# Replacements in an antibody Fv designed against RsfS

The target was ribosomal silencing factor RsfS from Synergistaceae.

Target sequence: MSSVEPMGSQIRVPDGEASESLFKRYRALGIRLMDKHAKDVTFIDVRNTLGVADLFVIVTALNDVHMDALEAEAEEYLESHFDSIRREGEDSRRWRLLDAGDVVVHIFSRDARDFYRIEKIWGDSEVMTFEDPDA

Starting Fv, with heavy (HC) and light (LC) chains each numbered sequentially: VH: QITLKESGPTLVKPTQTLTLTCTFSGFSLEGFGAYVSWIRQPPGKALEWLASIINIYLKTNNPSLKSRLTVTKDTSKNQVVLTMTNMDPVDTATYYCARFDATPDGPVGFAVWGQGTLVTVSS VL: DIQMTQSPSSLSTSVGDRVTITCRASQGISNSLAWYQQKPGKAPKLLIYAASSLQSGVASRFSGSGSGTDFTFTISSLQPEDVATYFCQQYRNSILTFGQGTKLEIK

Folding the sequences together gives this model.
Amino acid sequence: MSSVEPMGSQIRVPDGEASESLFKRYRALGIRLMDKHAKDVTFIDVRNTLGVADLFVIVTALNDVHMDALEAEAEEYLESHFDSIRREGEDSRRWRLLDAGDVVVHIFSRDARDFYRIEKIWGDSEVMTFEDPDA
Amino acid sequence: QITLKESGPTLVKPTQTLTLTCTFSGFSLEGFGAYVSWIRQPPGKALEWLASIINIYLKTNNPSLKSRLTVTKDTSKNQVVLTMTNMDPVDTATYYCARFDATPDGPVGFAVWGQGTLVTVSS
Amino acid sequence: DIQMTQSPSSLSTSVGDRVTITCRASQGISNSLAWYQQKPGKAPKLLIYAASSLQSGVASRFSGSGSGTDFTFTISSLQPEDVATYFCQQYRNSILTFGQGTKLEIK
């Protein structure tokens, strides 16, 4: 039976369906954060730029208590789906990070999200934003 | 007392890669609020921001230089490392690391600077 | 990117004079602006943040004002130790830019 000849290097060609499949895989995480009233819940496909993570999940908390609640919800999801989680900013009132390897959750205050503009840093990546039902 | 100190070569040849290390004390990068940047100043010229790092995911590079810059952080050693590729004589400058401070009310600016290290790029 | 235009590029004046330096942003930055003093061979020193807030330990003769795109830095009465280069810097977002600097000298 014939061997498959390479047609030069295999170029990874991301398309909307490839990113959409990634976003669908983690949709439940987004919904759980929305159910806890997270604002501006945003998925970013970062596979082409980082090489170590697949997905950024970016949310905005309204205050410190809300940030604690969002962190706890994200942590519960990630601990049930991944072997280990690395954390940064655990007591911060501005930005917290939960890193499960393939998925990284960023929880910001509004002011910190506006300052860091993490979406603009990854502006060439595919993005999905969850619709805010309270808008 | 919070301190930062730059270390690395003071002379590099054109096309070589520069690696500079910022070592800090008196604060932890593991706690939120540490925002370290590299800034350079050619002799007699303006300050130019190069890169900032909070963690491996929140890094920003000056867009005019982004393909040449890599910034990394080693929290266990209290170090931030800048790598800059393809050095040219126009890159001769004093290189600073600095901490960008914040209060609960928001960002304040670069309140703490290293003393700087002059890097000369010459054949 | 937000460009910062600083004027004048140099200034020569007498001890006791009032000094005014301006900085203009290419787009609105609210009050996210800092002023630095740099003496020869030294790292910059933060003087003013949030356009008008005086950093701890900084002399009261230094002040800042403005918001949006137009900012002013003032030394109310120039002292000999104020000979330095002065820079503005915007921090509206994480892509940071400095003004070109104003070299201040005494006549």

All structures and outcomes below were predicted computationally, and none was tested by experiment.

Mutant 1. Applied to the starting design, HC F32V was predicted to disfavor binding. HC F32, in CDR-H1, had rested against target S92, R94 and W95. The shorter, β-branched valine may have fitted this loop poorly, but the mutant could not be placed reliably on the target. The starting sequence remained the working design.

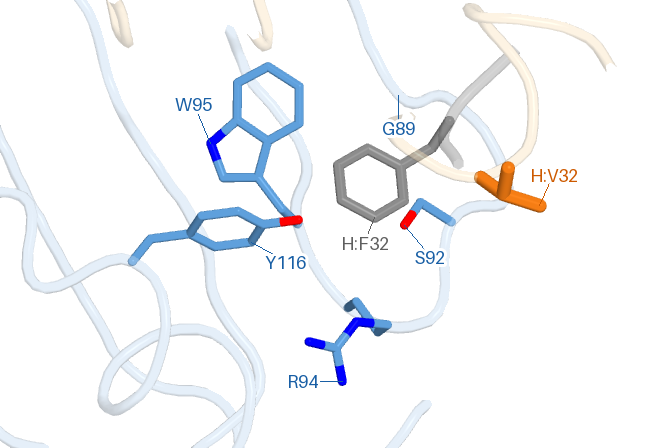
HC F32V near target S92, R94 and W95, with the old side chain in gray, the new one in orange and target residues in blue. Throughout, dashed lines are the polar contacts of just the one model drawn; a bond that most other predictions lack is treated as absent in the text.

Mutant 2. For HC Y57I + LC N93D, predicted binding deteriorated. HC Y57, in CDR-H2, had lain among target L50, F56, L97, V104 and H106 and hydrogen-bonded to D99, while LC N93, in CDR-L3, had touched target R117. Isoleucine lacks both the ring and the hydroxyl, a plausible cost, but the new contacts were uncertain and the two effects could not be separated. Neither replacement was kept.

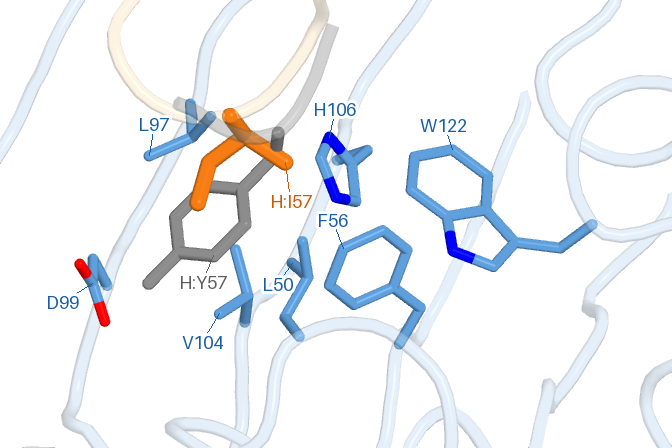
HC Y57I with target L50, F56, L97, D99, V104 and H106.

Mutant 3. In the predictions, HC N55R appeared to compromise binding and was set aside. HC N55, in CDR-H2, had sat against target W95. No dependable complex emerged with arginine, whose long, charged side chain may have been hard to accommodate beside the indole.

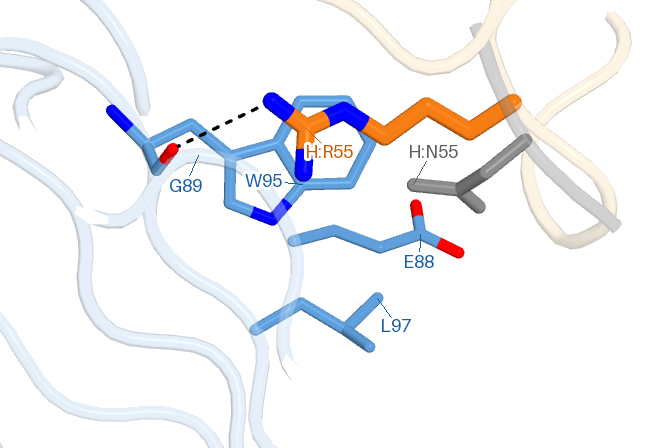
HC N55R with target E88, G89, W95 and L97.

Mutant 4. Applied to the working design, HC N55L + LC S94Y was predicted to disfavor binding. Previously, HC N55 had contacted target W95, and LC S94, in CDR-L3, had hydrogen-bonded to the backbone of target F115 and Y116. Both replacements put a bulkier, more hydrophobic group in place of a small polar one, but the binding mode was unresolved and neither could be singled out. Both were dropped.

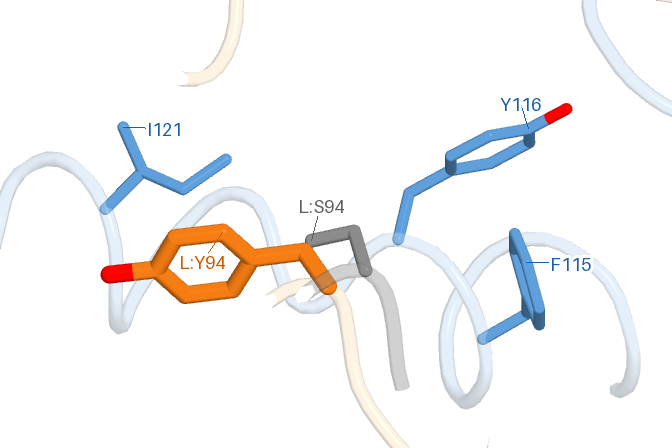
LC S94Y, laid onto the earlier design's pose, with target F115, Y116 and I121.

Mutant 5. For HC Y57R + LC N93S, modelled binding deteriorated, and the working design stood. The original residues had occupied the pocket beside target D99 and touched target R117, respectively. Arginine could in principle pair with D99, but its charge probably suited the largely hydrophobic pocket poorly. No trustworthy pose was available to confirm this, and LC N93S may have contributed.

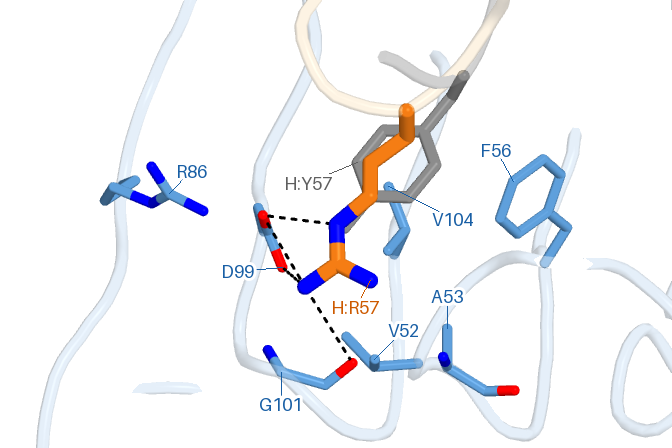
HC Y57R with target F56, R86, D99 and V104.

Mutant 6. In the predictions, HC G31R appeared to boost binding. The CDR-H1 glycine had made no consistent contact, whereas arginine formed a salt bridge with target D91 and main-chain hydrogen bonds with E90 and D91. HC E30 also gained a backbone hydrogen bond to target G89, HC F32 met target D91, and HC A102 met target R94. Engaging the acidic loop apparently outweighed the loss of the HC T60 contact with target I121 and of the LC S94 backbone bond to target F115. HC G31R entered the working design.

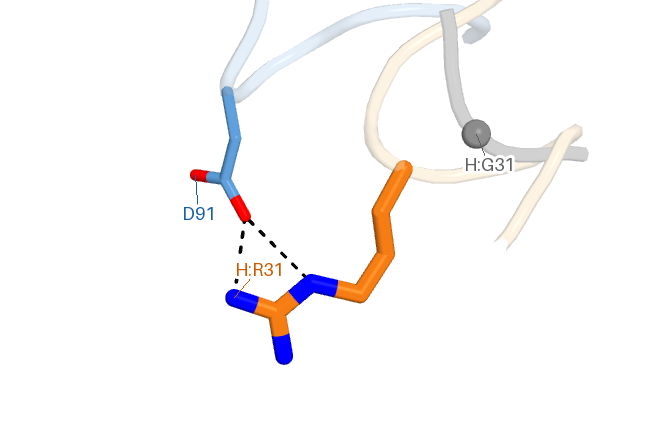
HC G31R with target D91.

Mutant 7. Applied to the working design, HC L29K + HC F32L was predicted to disfavor binding strongly and was discarded. HC L29 had only grazed target E88, and HC F32 had leaned on target D91. These modest contacts did not explain so large a loss, and the mutant's placement was uncertain. Position 29 often anchors CDR-H1 in the domain core, so lysine may have disturbed the loop, although its effect was not isolated.

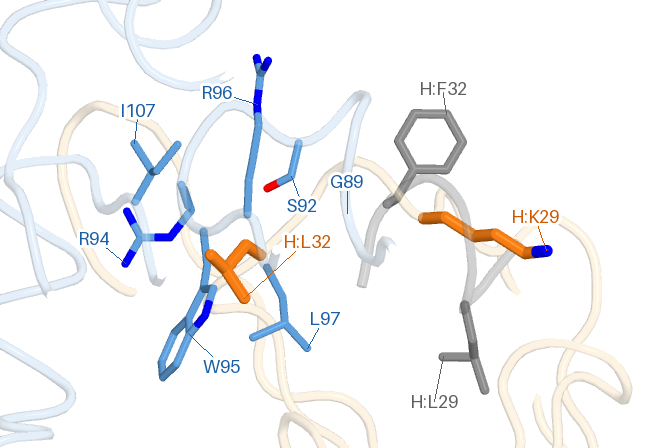
HC L29K + HC F32L, laid onto the earlier design's pose, with target G89, S92, R94 and W95.

Mutant 8. For HC N55F, predicted binding deteriorated sharply. The asparagine had lightly brushed target E88, W95 and L97, and phenylalanine gave no well-defined complex. Together with the arginine and leucine mutants, this suggested that the position had little spare room or depended on the small polar amide. HC N55 was retained.

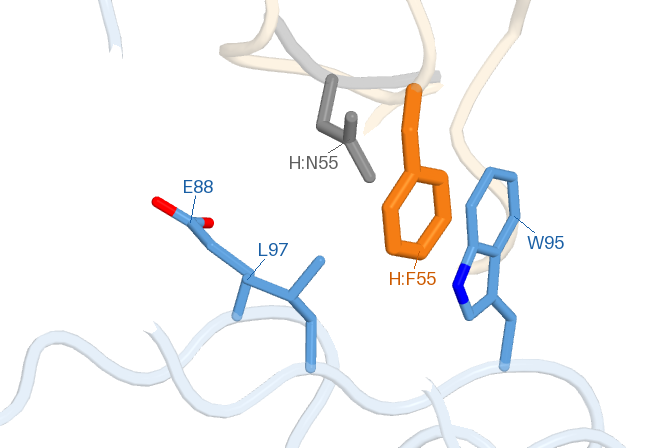
HC N55F with target E88, W95 and L97.

Mutant 9. As modelled, HC Y57L appeared to compromise binding severely and was not kept. Tyrosine had still filled the pocket lined by target L50, F56, L97, V104 and H106 and bonded to D99, whereas no contacts could be assigned to leucine with confidence. This single replacement suggested that hydrophobicity alone was insufficient, and that the site needed the ring's reach, the hydroxyl or both.

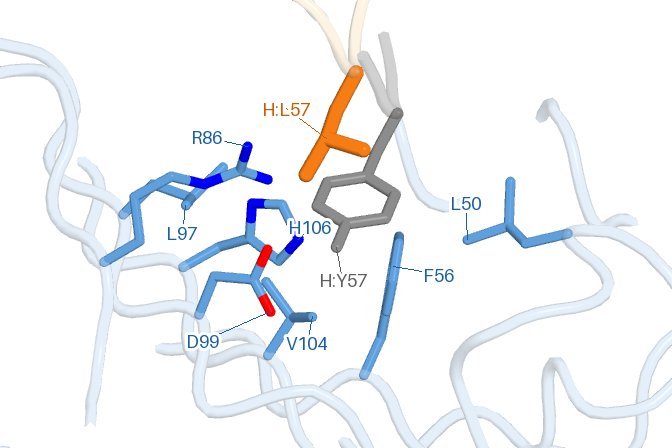
HC Y57L with target L50, F56, L97, D99, V104 and H106.

Mutant 10. Applied to the working design, HC I54A was predicted to favor binding strongly. This CDR-H2 residue lay against target W95 and Y116 both before and after, so its contacts did not account for the gain. Possibly the branched isoleucine had crowded the two rings, while a methyl group fitted without strain. HC I54A was carried forward with HC G31R.

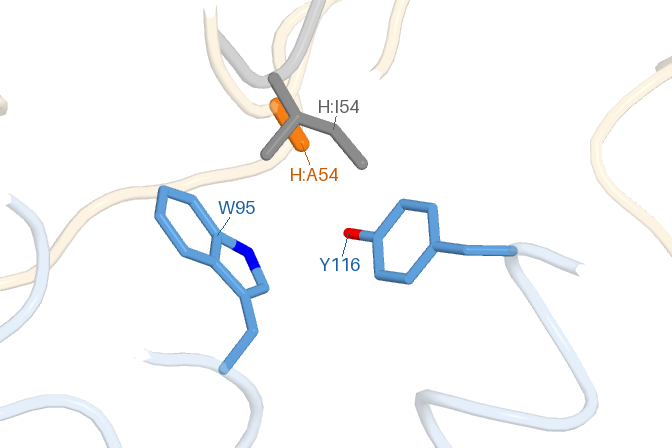
HC I54A with target W95 and Y116.

Mutant 11. For HC R31T + HC P104E, computed binding deteriorated greatly. Threonine lost the arginine's salt bridge to target D91 and its backbone bonds to E90 and D91. In CDR-H3, glutamate formed a salt bridge with target R93, which proline had scarcely reached. The Fv also shifted: HC F32 moved from target D91 to E88, G89 and W95, HC E30 lost its bond to target G89, and HC A54 left target Y116. The new ion pair probably could not offset the weakened hold on the acidic loop, and neither replacement was kept.

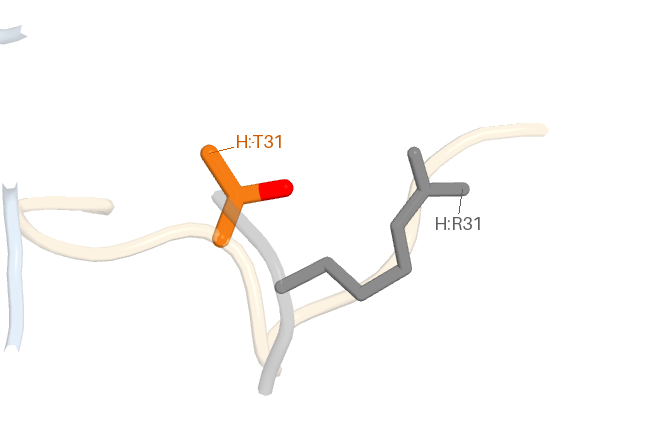
HC R31T, with the old binder laid onto the new pose and no target residue near enough to be drawn.

Mutant 12. In the predictions, HC E30G + HC F32S appeared to boost binding. Glycine preserved the main-chain bond to target G89, while serine gave up the phenylalanine's contact with target D91 and only skimmed S92. HC R31 gained packing against target E90 and D91, and the HC G33 backbone hydrogen-bonded to target W95, although HC T75 lost contact with target E88. The pair may have let CDR-H1 settle closer to the target. Because valine and leucine at position 32 had appeared in poorer mutants, smaller size there was not a sufficient explanation. Both replacements joined the working design, with neither credited alone.

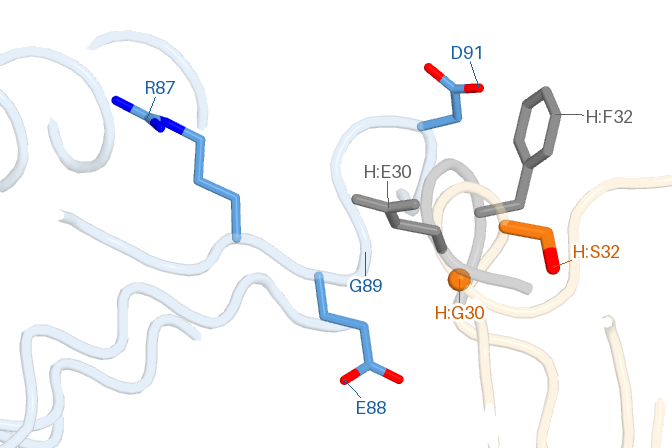
HC E30G + HC F32S with target R87, E88, G89 and D91.

Mutant 13. Applied to the working design, HC P104D + LC S94A was predicted to be roughly binding-neutral. Aspartate exchanged the proline's packing against target R93 for a salt bridge, perhaps an even trade given the cost of desolvating the charges. Alanine kept the serine's packing and main-chain bond with target F115, neither of which required a hydroxyl. The pair was not adopted.

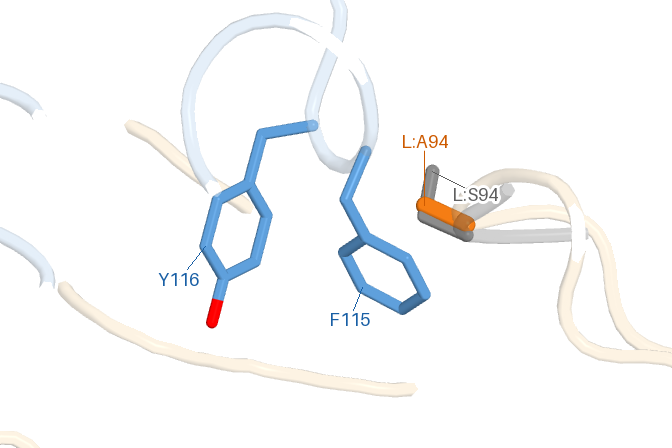
LC S94A with target F115 and Y116.

Mutant 14. For LC S94M, predicted binding persisted essentially unchanged. Methionine reached target Y116 as well as F115, but the backbone bond to F115 disappeared, as did the packing of LC N93 against target R117. Gains and losses may have cancelled, and serine was retained.

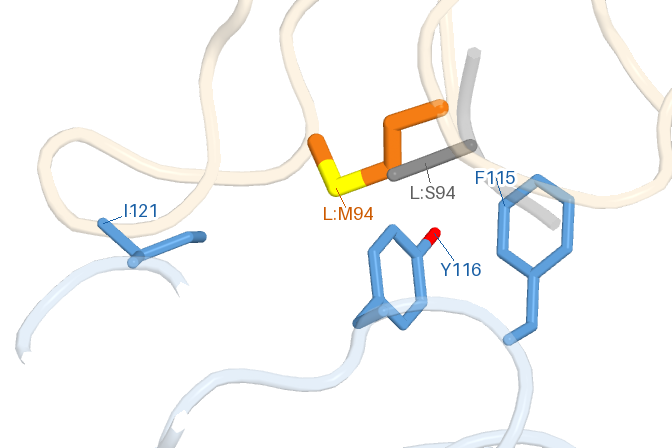
LC S94M with target F115, Y116 and I121.

The best design overall was mutant 12, which carried HC E30G + HC G31R + HC F32S + HC I54A. It was predicted to bind far better than the starting Fv, and its interface was modelled with confidence.

Final sequence: VH: QITLKESGPTLVKPTQTLTLTCTFSGFSLGRSGAYVSWIRQPPGKALEWLASIANIYLKTNNPSLKSRLTVTKDTSKNQVVLTMTNMDPVDTATYYCARFDATPDGPVGFAVWGQGTLVTVSS VL: DIQMTQSPSSLSTSVGDRVTITCRASQGISNSLAWYQQKPGKAPKLLIYAASSLQSGVASRFSGSGSGTDFTFTISSLQPEDVATYFCQQYRNSILTFGQGTKLEIK

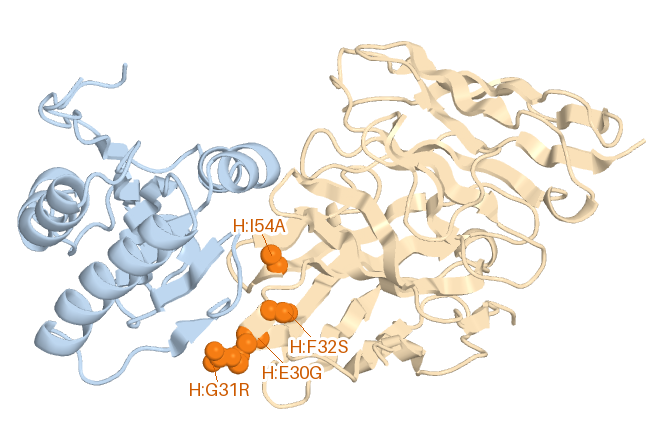
The whole final complex, with RsfS in pale blue, the Fv in pale orange and the side chains that differ from the start as orange spheres.

Overall, the predictions favored a binder that held two neighboring parts of RsfS. At the acidic loop, they favored arginine at HC 31 to pair with target E90 and D91, flanked by glycine and serine in a CDR-H1 whose backbone bonded to target G89, E90, D91 and W95. On the hydrophobic face, they favored tyrosine at HC 57 for the pocket beside target D99, a small alanine at HC 54 against target W95 and Y116, and a compact asparagine at HC 55. HC Y35, L58 and F100, which were never varied, added packing around target F115 and Y116. HC 104 and LC 94 tolerated some replacements without predicted benefit. The changes to avoid were aliphatic or charged residues at HC 57, added bulk at HC 54 or 55, valine at HC 32 and, judging from paired replacements, lysine at HC 29 or loss of HC R31.